Side-chain swaps in a minibinder against D-mannonate oxidoreductase

The target was a bacterial D-mannonate oxidoreductase, possibly just one domain of it.

Target sequence: MFNNLGTDSGSDTMNDFEVAVHFSKIGIRVNAIAPGFLVTAQNAALLKNPDGTLTDRSHKILNSTPMGRFGEPEELIGALLFLVNEDASSFINGVVFPIDGGFLAYLGV

Starting binder, 78 residues: PPPSLRSLVFIPNPADGTSIIFNSNGRIIGVLPRSSSPEDRDRQYREILRKIVAALEEDGDDPESRRILEAAKRALAA

Predicted complex (target, then binder):
Amino acid sequence: MFNNLGTDSGSDTMNDFEVAVHFSKIGIRVNAIAPGFLVTAQNAALLKNPDGTLTDRSHKILNSTPMGRFGEPEELIGALLFLVNEDASSFINGVVFPIDGGFLAYLGV
Amino acid sequence: PPPSLRSLVFIPNPADGTSIIFNSNGRIIGVLPRSSSPEDRDRQYREILRKIVAALEEDGDDPESRRILEAAKRALAA
């Protein structure tokens, strides 16, 4: 469930590295997807004012997202399928895949 | 063909700190709660191992799944 309209916290990426090291010893790869700001059923009402215009918070998120839109949860599926597929990603271990419309790359500006 | 448990993907929910764990089939095998302290890392590791063992005992008939199952059981016994 992806309800959070706050900034993505990078702190969860470090936990993935520790788990990947432990699980590599038993032959299991571990990776993560870090979603940006997605539209979900739970948060849709927070994105718009009663008159249908975007809230100030929504504008701030979009102004900081180079693609200029929120993502959809189904836009994570491609990366999920790639990372779990041993034939496609067998040497990928301990990576965090941001799927955020460019938000993280822009944040450093 | 059913993939083994050779790959896990974590998708964190930043709102509550939980993470959804997907296996090689793209199935959800568990939800980890927010870590309450750094000292809980061994407990989280063992909890994930137990979930892997349960999933492989239920569905893991292929030779690679059986190898992972035995390795996970050895890790839990240590």

All structures here were computed, and every verdict on binding is a prediction drawn from those models rather than a measurement.

The first variant made the swap Y45F in the binder's first helix, where Tyr45 rested against the target's His22 and Phe23. Introduced into this binder, it was a predicted improvement and became the running best. Phe45 kept the same partners. Since only a hydroxyl was removed, this patch probably suits a plain aromatic ring better than one with a polar tip.

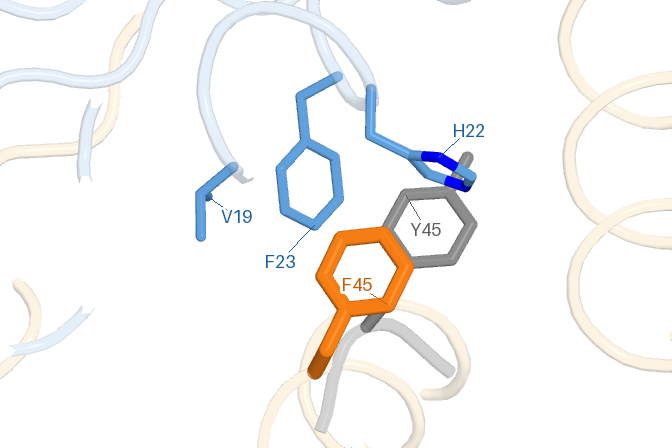
Y45F near the target's Val19, His22 and Phe23, with the old side chain in gray, the new one in orange and target residues in blue. Dashes in these pictures mark polar contacts in a single prediction; the text goes by what most predictions agree on, which may be fewer bonds.

Next came S7A with S24W. Ser7, in the binder's first strand, hydrogen-bonded to the target's Arg29 and Leu83 backbone and touched Val84, which the binder's loop residue Ser24 also grazed. Judged against the running best, the predicted effect was an improvement, and both swaps were kept. Ala7 gave up the hydrogen bonds and lay against Arg29 and Val84, while Trp24 brushed the target's Ile28 and Val84. The binder also repositioned, bringing its Leu5 and Arg6 into new contacts around the target's Gly27. Greasier side chains may suit this area, but neither swap could be credited alone.

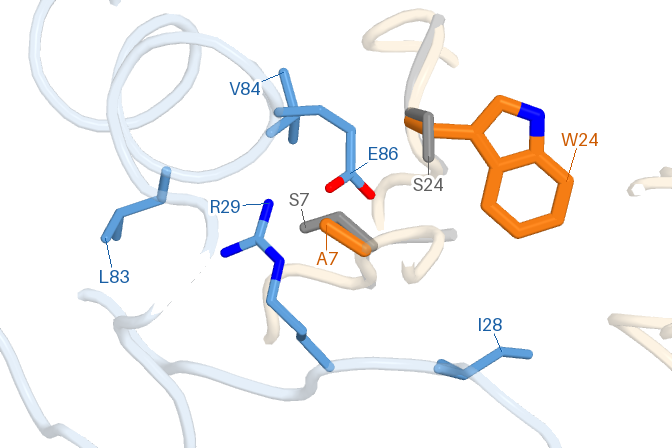
S7A and S24W with the target's Ile28, Arg29, Leu83, Val84 and Glu86.

R6Y was then paired with R41N. The binder's Arg6, in the opening loop, made backbone hydrogen bonds to the target's Gly27 and Arg29, and Arg41, in the first helix, formed a salt bridge with the target's Glu18. The prediction called binding weakened relative to the running best. Tyr6 kept only the Arg29 bond, and Asn41 turned to the target's Met14. Losing the charge pair was a plausible cost, though either swap could have contributed.

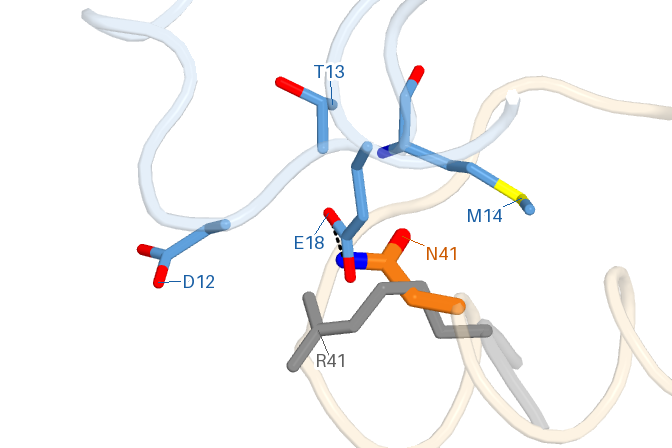
R41N with the target's Asp12, Thr13, Met14 and Glu18.

R6M changed that loop position alone, again replacing the arginine whose backbone bonded to the target's Gly27 and Arg29. Predicted affinity declined from the running best. Like tyrosine, methionine retained the Arg29 bond and lost the one to Gly27. Because these bonds belong to the main chain, any influence of the side chain was presumably indirect, perhaps through the shape of the loop.

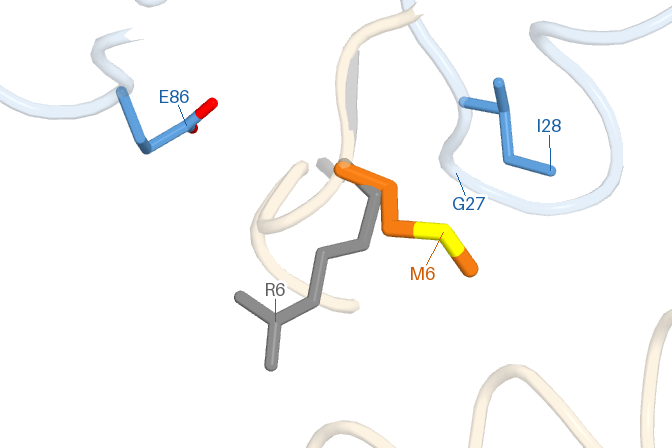
R6M with the target's Gly27, Ile28 and Glu86.

In the binder's second helix, I68L replaced an isoleucine that leaned on the target's Ile28. The swap strengthened modelled binding and was carried forward. Leu68 made only light contact with the target's Ile26 and Gly27, so the contacts did not explain the gain. Leucine generally sits more comfortably in a helix than beta-branched isoleucine, which may have helped.

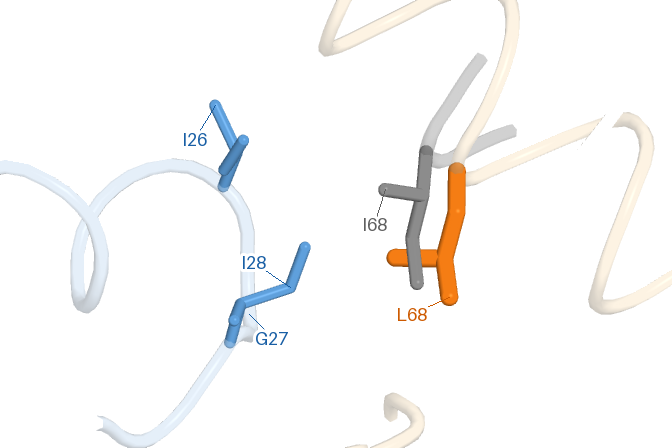
I68L with the target's Ile26, Gly27 and Ile28.

Consider A55D, at a position in the binder's first helix where alanine had no lasting contact with the target. It worsened predicted binding sharply. Asp55 did not engage the target either, but the binder settled differently: its Leu5 left the target's Gly27 and Arg29, and its Val9 left Val84, while other contacts formed. Any effect was probably indirect, through how the binder sat.

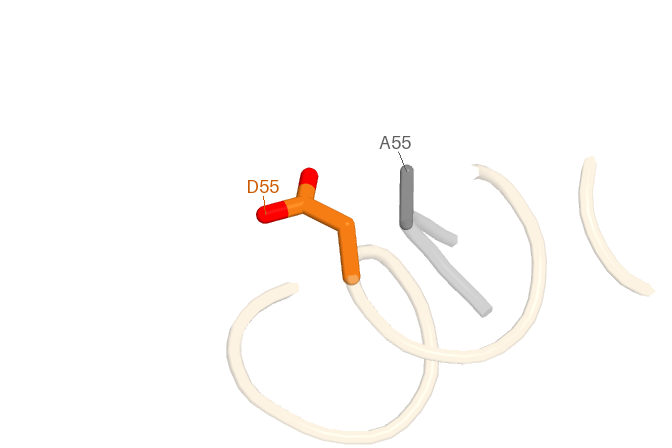
A55D, with no target residue close enough to be drawn.

F10Y added a hydroxyl in the binder's first strand. Phe10 nestled against the target's Val19, Val30 and Ala32, with its backbone bonded to Asn31 and Ile33. In the model, this was a setback for binding. Tyr10 preserved the backbone bonds but lost Val19, and the binder's Arg41 lay less closely against the target's Glu18. A pocket lined with valine and alanine probably offers a hydroxyl little in return for burying it.

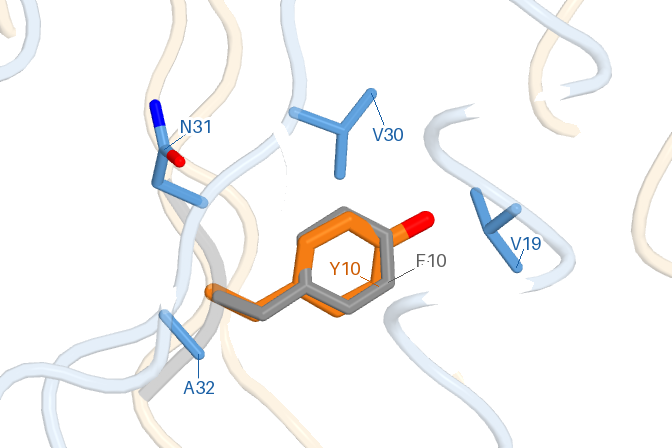
F10Y with the target's Val19, Val30, Asn31 and Ala32.

R41I returned to the binder arginine that lay along the target's Glu18 and formed a salt bridge with it. The computed effect on binding was a reduction. Ile41 only skimmed the target's Met14 and Glu18, and new contacts from the binder's Ser35 and Gln44 did not compensate. Neither asparagine nor isoleucine can pair with a negative charge as arginine does, which suggests that the salt bridge mattered.

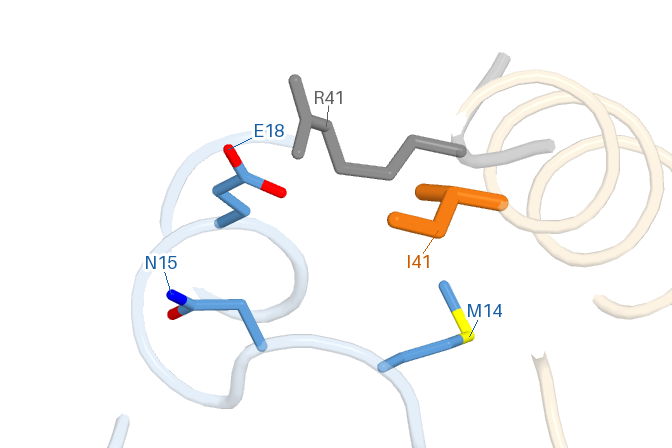
R41I with the target's Met14, Asn15 and Glu18.

Another variant combined W24A and K51R. The binder's Trp24 lightly touched the target's Ile28 and Val84, while Lys51, in the first helix, had no regular partner on the target. Binding was predicted to be much weaker than for the running best. Ala24 grazed only Val84, Arg51 stayed clear of the target, and the binder's Leu5 and Ala7 both lost contact with the target's Arg29. Tryptophan's bulk may have supported that end of the interface, but the pairing left this uncertain.

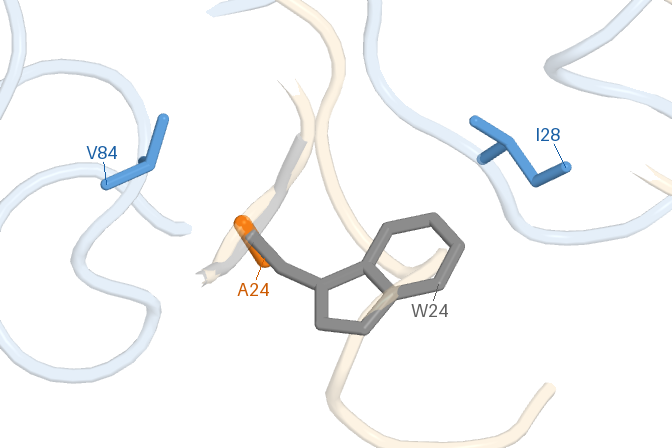
W24A with the target's Ile28 and Val84.

E64M and A75L both altered the binder's second helix. Glu64 sat near the like charge of the target's Glu86, and Ala75 just reached the target's Ile26. Predicted affinity fell far below the running best. The model could not place this binder reliably, leaving no new contacts to interpret. Leucine might have crowded a spot sized for alanine, but that is speculation.

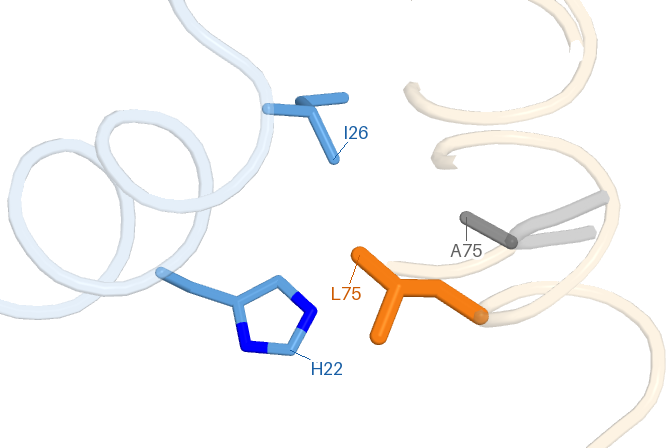
A75L with the target's His22 and Ile26.

Q44Y, in the binder's first helix, arrived with E70K, in the second. Neither Gln44 nor Glu70 touched the target consistently. Together the swaps strengthened predicted binding, and both joined the running best. Tyr44 brushed the target's Val19, Lys70 found no partner, and the binder's Ala71 slipped off the target's Ile26. The ring may have extended the hydrophobic cover over the target's helix, although the charge reversal could also have contributed.

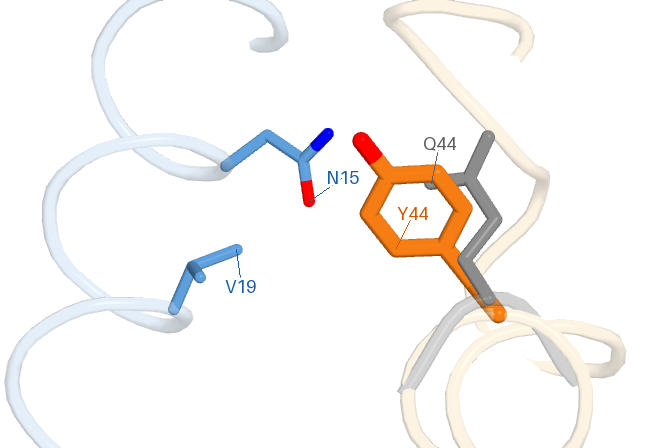
Q44Y with the target's Asn15 and Val19.

Consider next N13L with R34H. Asn13, at the end of the binder's first strand, hydrogen-bonded to the backbone of the target's Met1, and the binder's loop residue Arg34 formed salt bridges with the target's Asp12 and Asp16. The pair worsened computed binding greatly, and no dependable bound arrangement emerged. Leucine's side chain cannot hydrogen-bond, and histidine is shorter than arginine and mostly uncharged, so either swap could have removed a polar anchor.

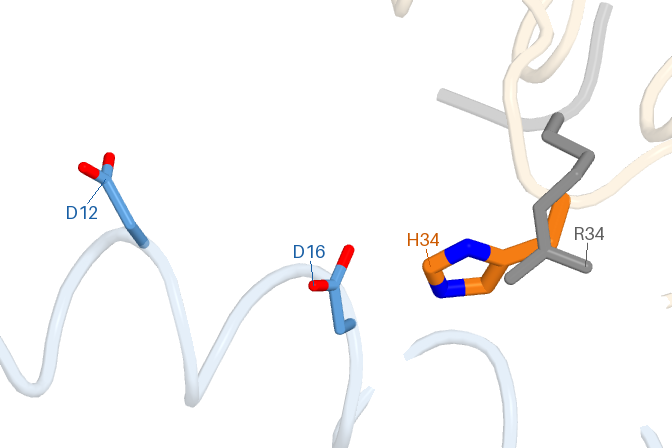
R34H with the target's Asp12 and Asp16.

A7Q and F22M changed the binder's first and second strands. Ala7 lay against the target's Arg29 and Val84, and Phe22 against its Leu80. This was a large predicted setback. Gln7 gained hydrogen bonds to the target's Asn31 and Leu83 backbone, and Met22 still reached Leu80. However, the binder's Leu8 came away from the target's Ile28 and Val30, and its Val9 from Val84. The longer glutamine may have disturbed the strand's hydrophobic fit, though the methionine could share the blame.

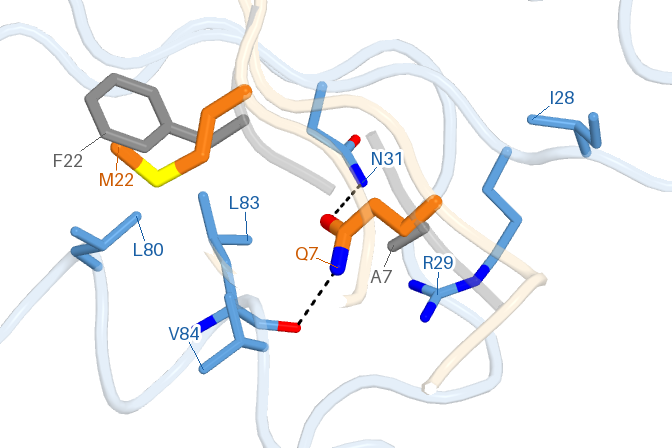
A7Q and F22M with the target's Ile28, Arg29, Asn31, Leu80, Leu83 and Val84.

N13K revisited, on its own, the binder asparagine that bonded to the backbone of the target's Met1. Its predicted effect was a steep reduction in binding, again without a trustworthy placement on the target. Changing this position alone was therefore enough to upset the model. Both leucine and lysine lack asparagine's compact amide, which may have been needed for the hydrogen bond or the local backbone shape.

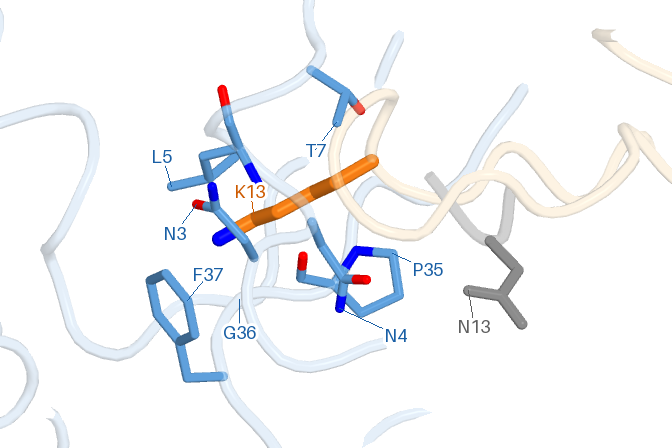
N13K laid onto the earlier design's pose, with target residues including Asn3, Asn4, Pro35 and Phe37.

K51R and A55D were then tried together in the binder's first helix, where neither Lys51 nor Ala55 had a stable target contact. The prediction called binding improved, and the pair was kept. Both new side chains stayed off the target, but the binder's Ala71 regained the target's Ile26. Each swap had earlier appeared in a much poorer variant, so context evidently mattered. Four positions apart, arginine and aspartate could form a helix-stabilizing salt bridge. That is only an inference, and the binder had also acquired Tyr44 and Lys70 in the meantime.

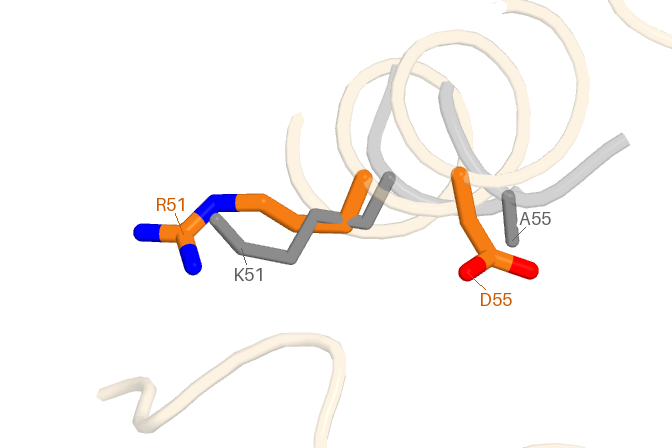
K51R and A55D, with no target residue near enough to be drawn.

L68I restored the original residue in the binder's second helix, where Leu68 now rested on the target's Ile28. Expected affinity declined from the running best. Ile68 touched the same residue, while the binder's Ile11 lost the target's Leu76 and its Arg6 recovered the backbone bond to Gly27. That bond was thus no guarantee of a better result. Leucine had been favored in both directions, possibly for its fit within the helix.

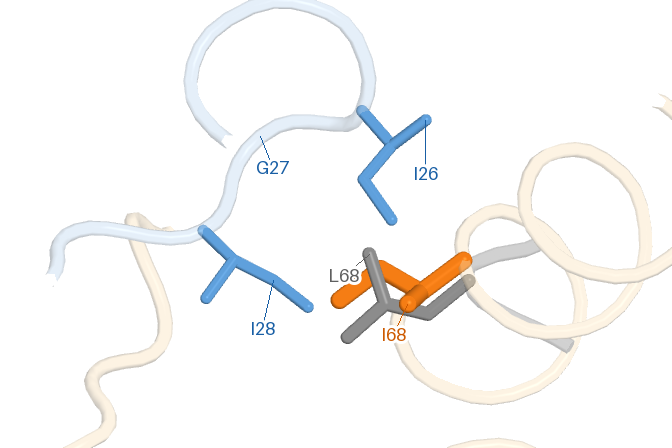
L68I with the target's Ile26, Gly27 and Ile28.

L5K came with L8V. The binder's Leu5 touched the target's Glu86 and bonded through its backbone to Arg29. Leu8, in the first strand, covered the target's Ile28 and Val30 and made backbone bonds to Arg29 and Asn31. The swaps greatly weakened modelled binding. Lys5 lost its Arg29 bond and only grazed Gly27 and Glu86, forming no salt bridge. Val8 kept its backbone bonds but lost Val30, probably being too short. Either loss could have mattered.

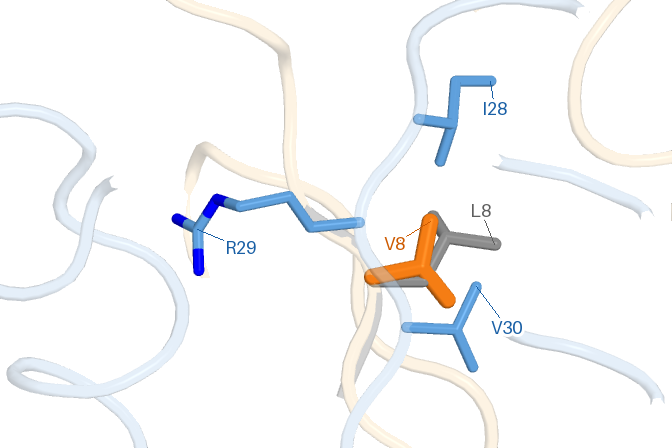
L8V with the target's Ile28, Arg29 and Val30.

Now take S4H with I11M. Ser4, in the binder's opening loop, skimmed the target's Gly27, Ile28 and Arg29, while Ile11, in the first strand, fitted against the target's Ile33, Pro35 and Leu76. Predicted binding was far worse. His4 gained a hydrogen bond to the backbone of the target's Ser24, but Met11 kept only Pro35, and the binder's Leu5 lost its bond to Arg29. Flexible methionine may have filled the pocket less well than branched isoleucine, though it was not tested alone.

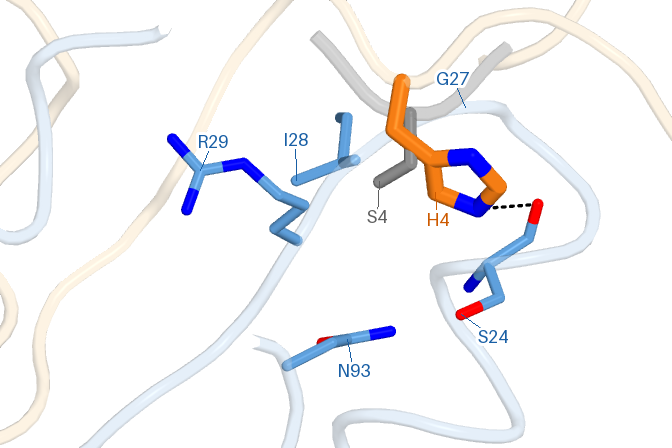
S4H with the target's Ser24, Gly27, Ile28, Arg29 and Asn93.

The best design overall was the one reached with K51R and A55D, which also carried S7A, S24W, Q44Y, Y45F, I68L and E70K. It was predicted to bind far better than the start, with a confidently modelled interface.

Final sequence: PPPSLRALVFIPNPADGTSIIFNWNGRIIGVLPRSSSPEDRDRYFREILRRIVADLEEDGDDPESRRLLKAAKRALAA

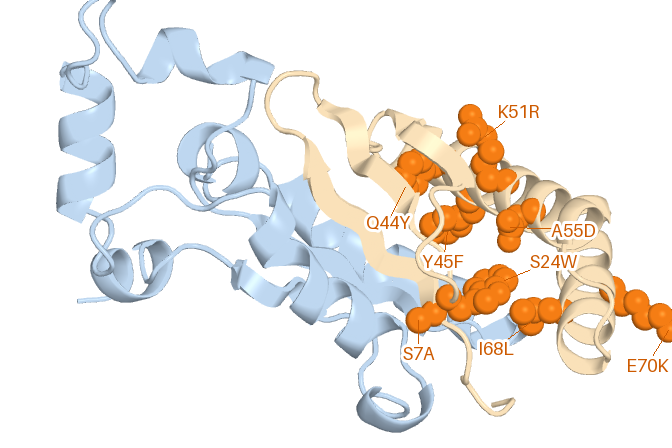
The whole final complex, with the target in pale blue, the binder in pale orange and side chains that differ from the start as orange spheres.

Against this target, the predictions favor a binder strand whose backbone pairs with the target's Arg29, Asn31 and Ile33, and whose side chains are hydrophobic. In the binder, that means Leu8 over the target's Ile28 and Val30, Phe10 over Val30 and Ala32, and Val9 and Ile11 against the patch around Ile33, Leu76 and Leu80. The binder's Phe22 adds cover on Leu80, and a small residue at 7 did well alongside a bulky one at 24.

The target's helix from Val19 to Ile26, with neighboring Ile28, appears to want nonpolar cover too, supplied by the binder's Tyr44, Phe45, Ile48, Leu49, Ile52, Leu68 and Ala71. Around that core, the models favor binder arginines at 34 and 41, facing the target's Asp12 and Glu18, and keeping the binder's Arg6 and Asn13.

The predictions argue against hydroxyls on the binder's rings at 10 and 45, isoleucine at 68, and trading the strand's hydrophobic fit for extra hydrogen bonds. They also suggest judging swaps away from the interface in context, since Asp55 was favored only in the later design that included Arg51.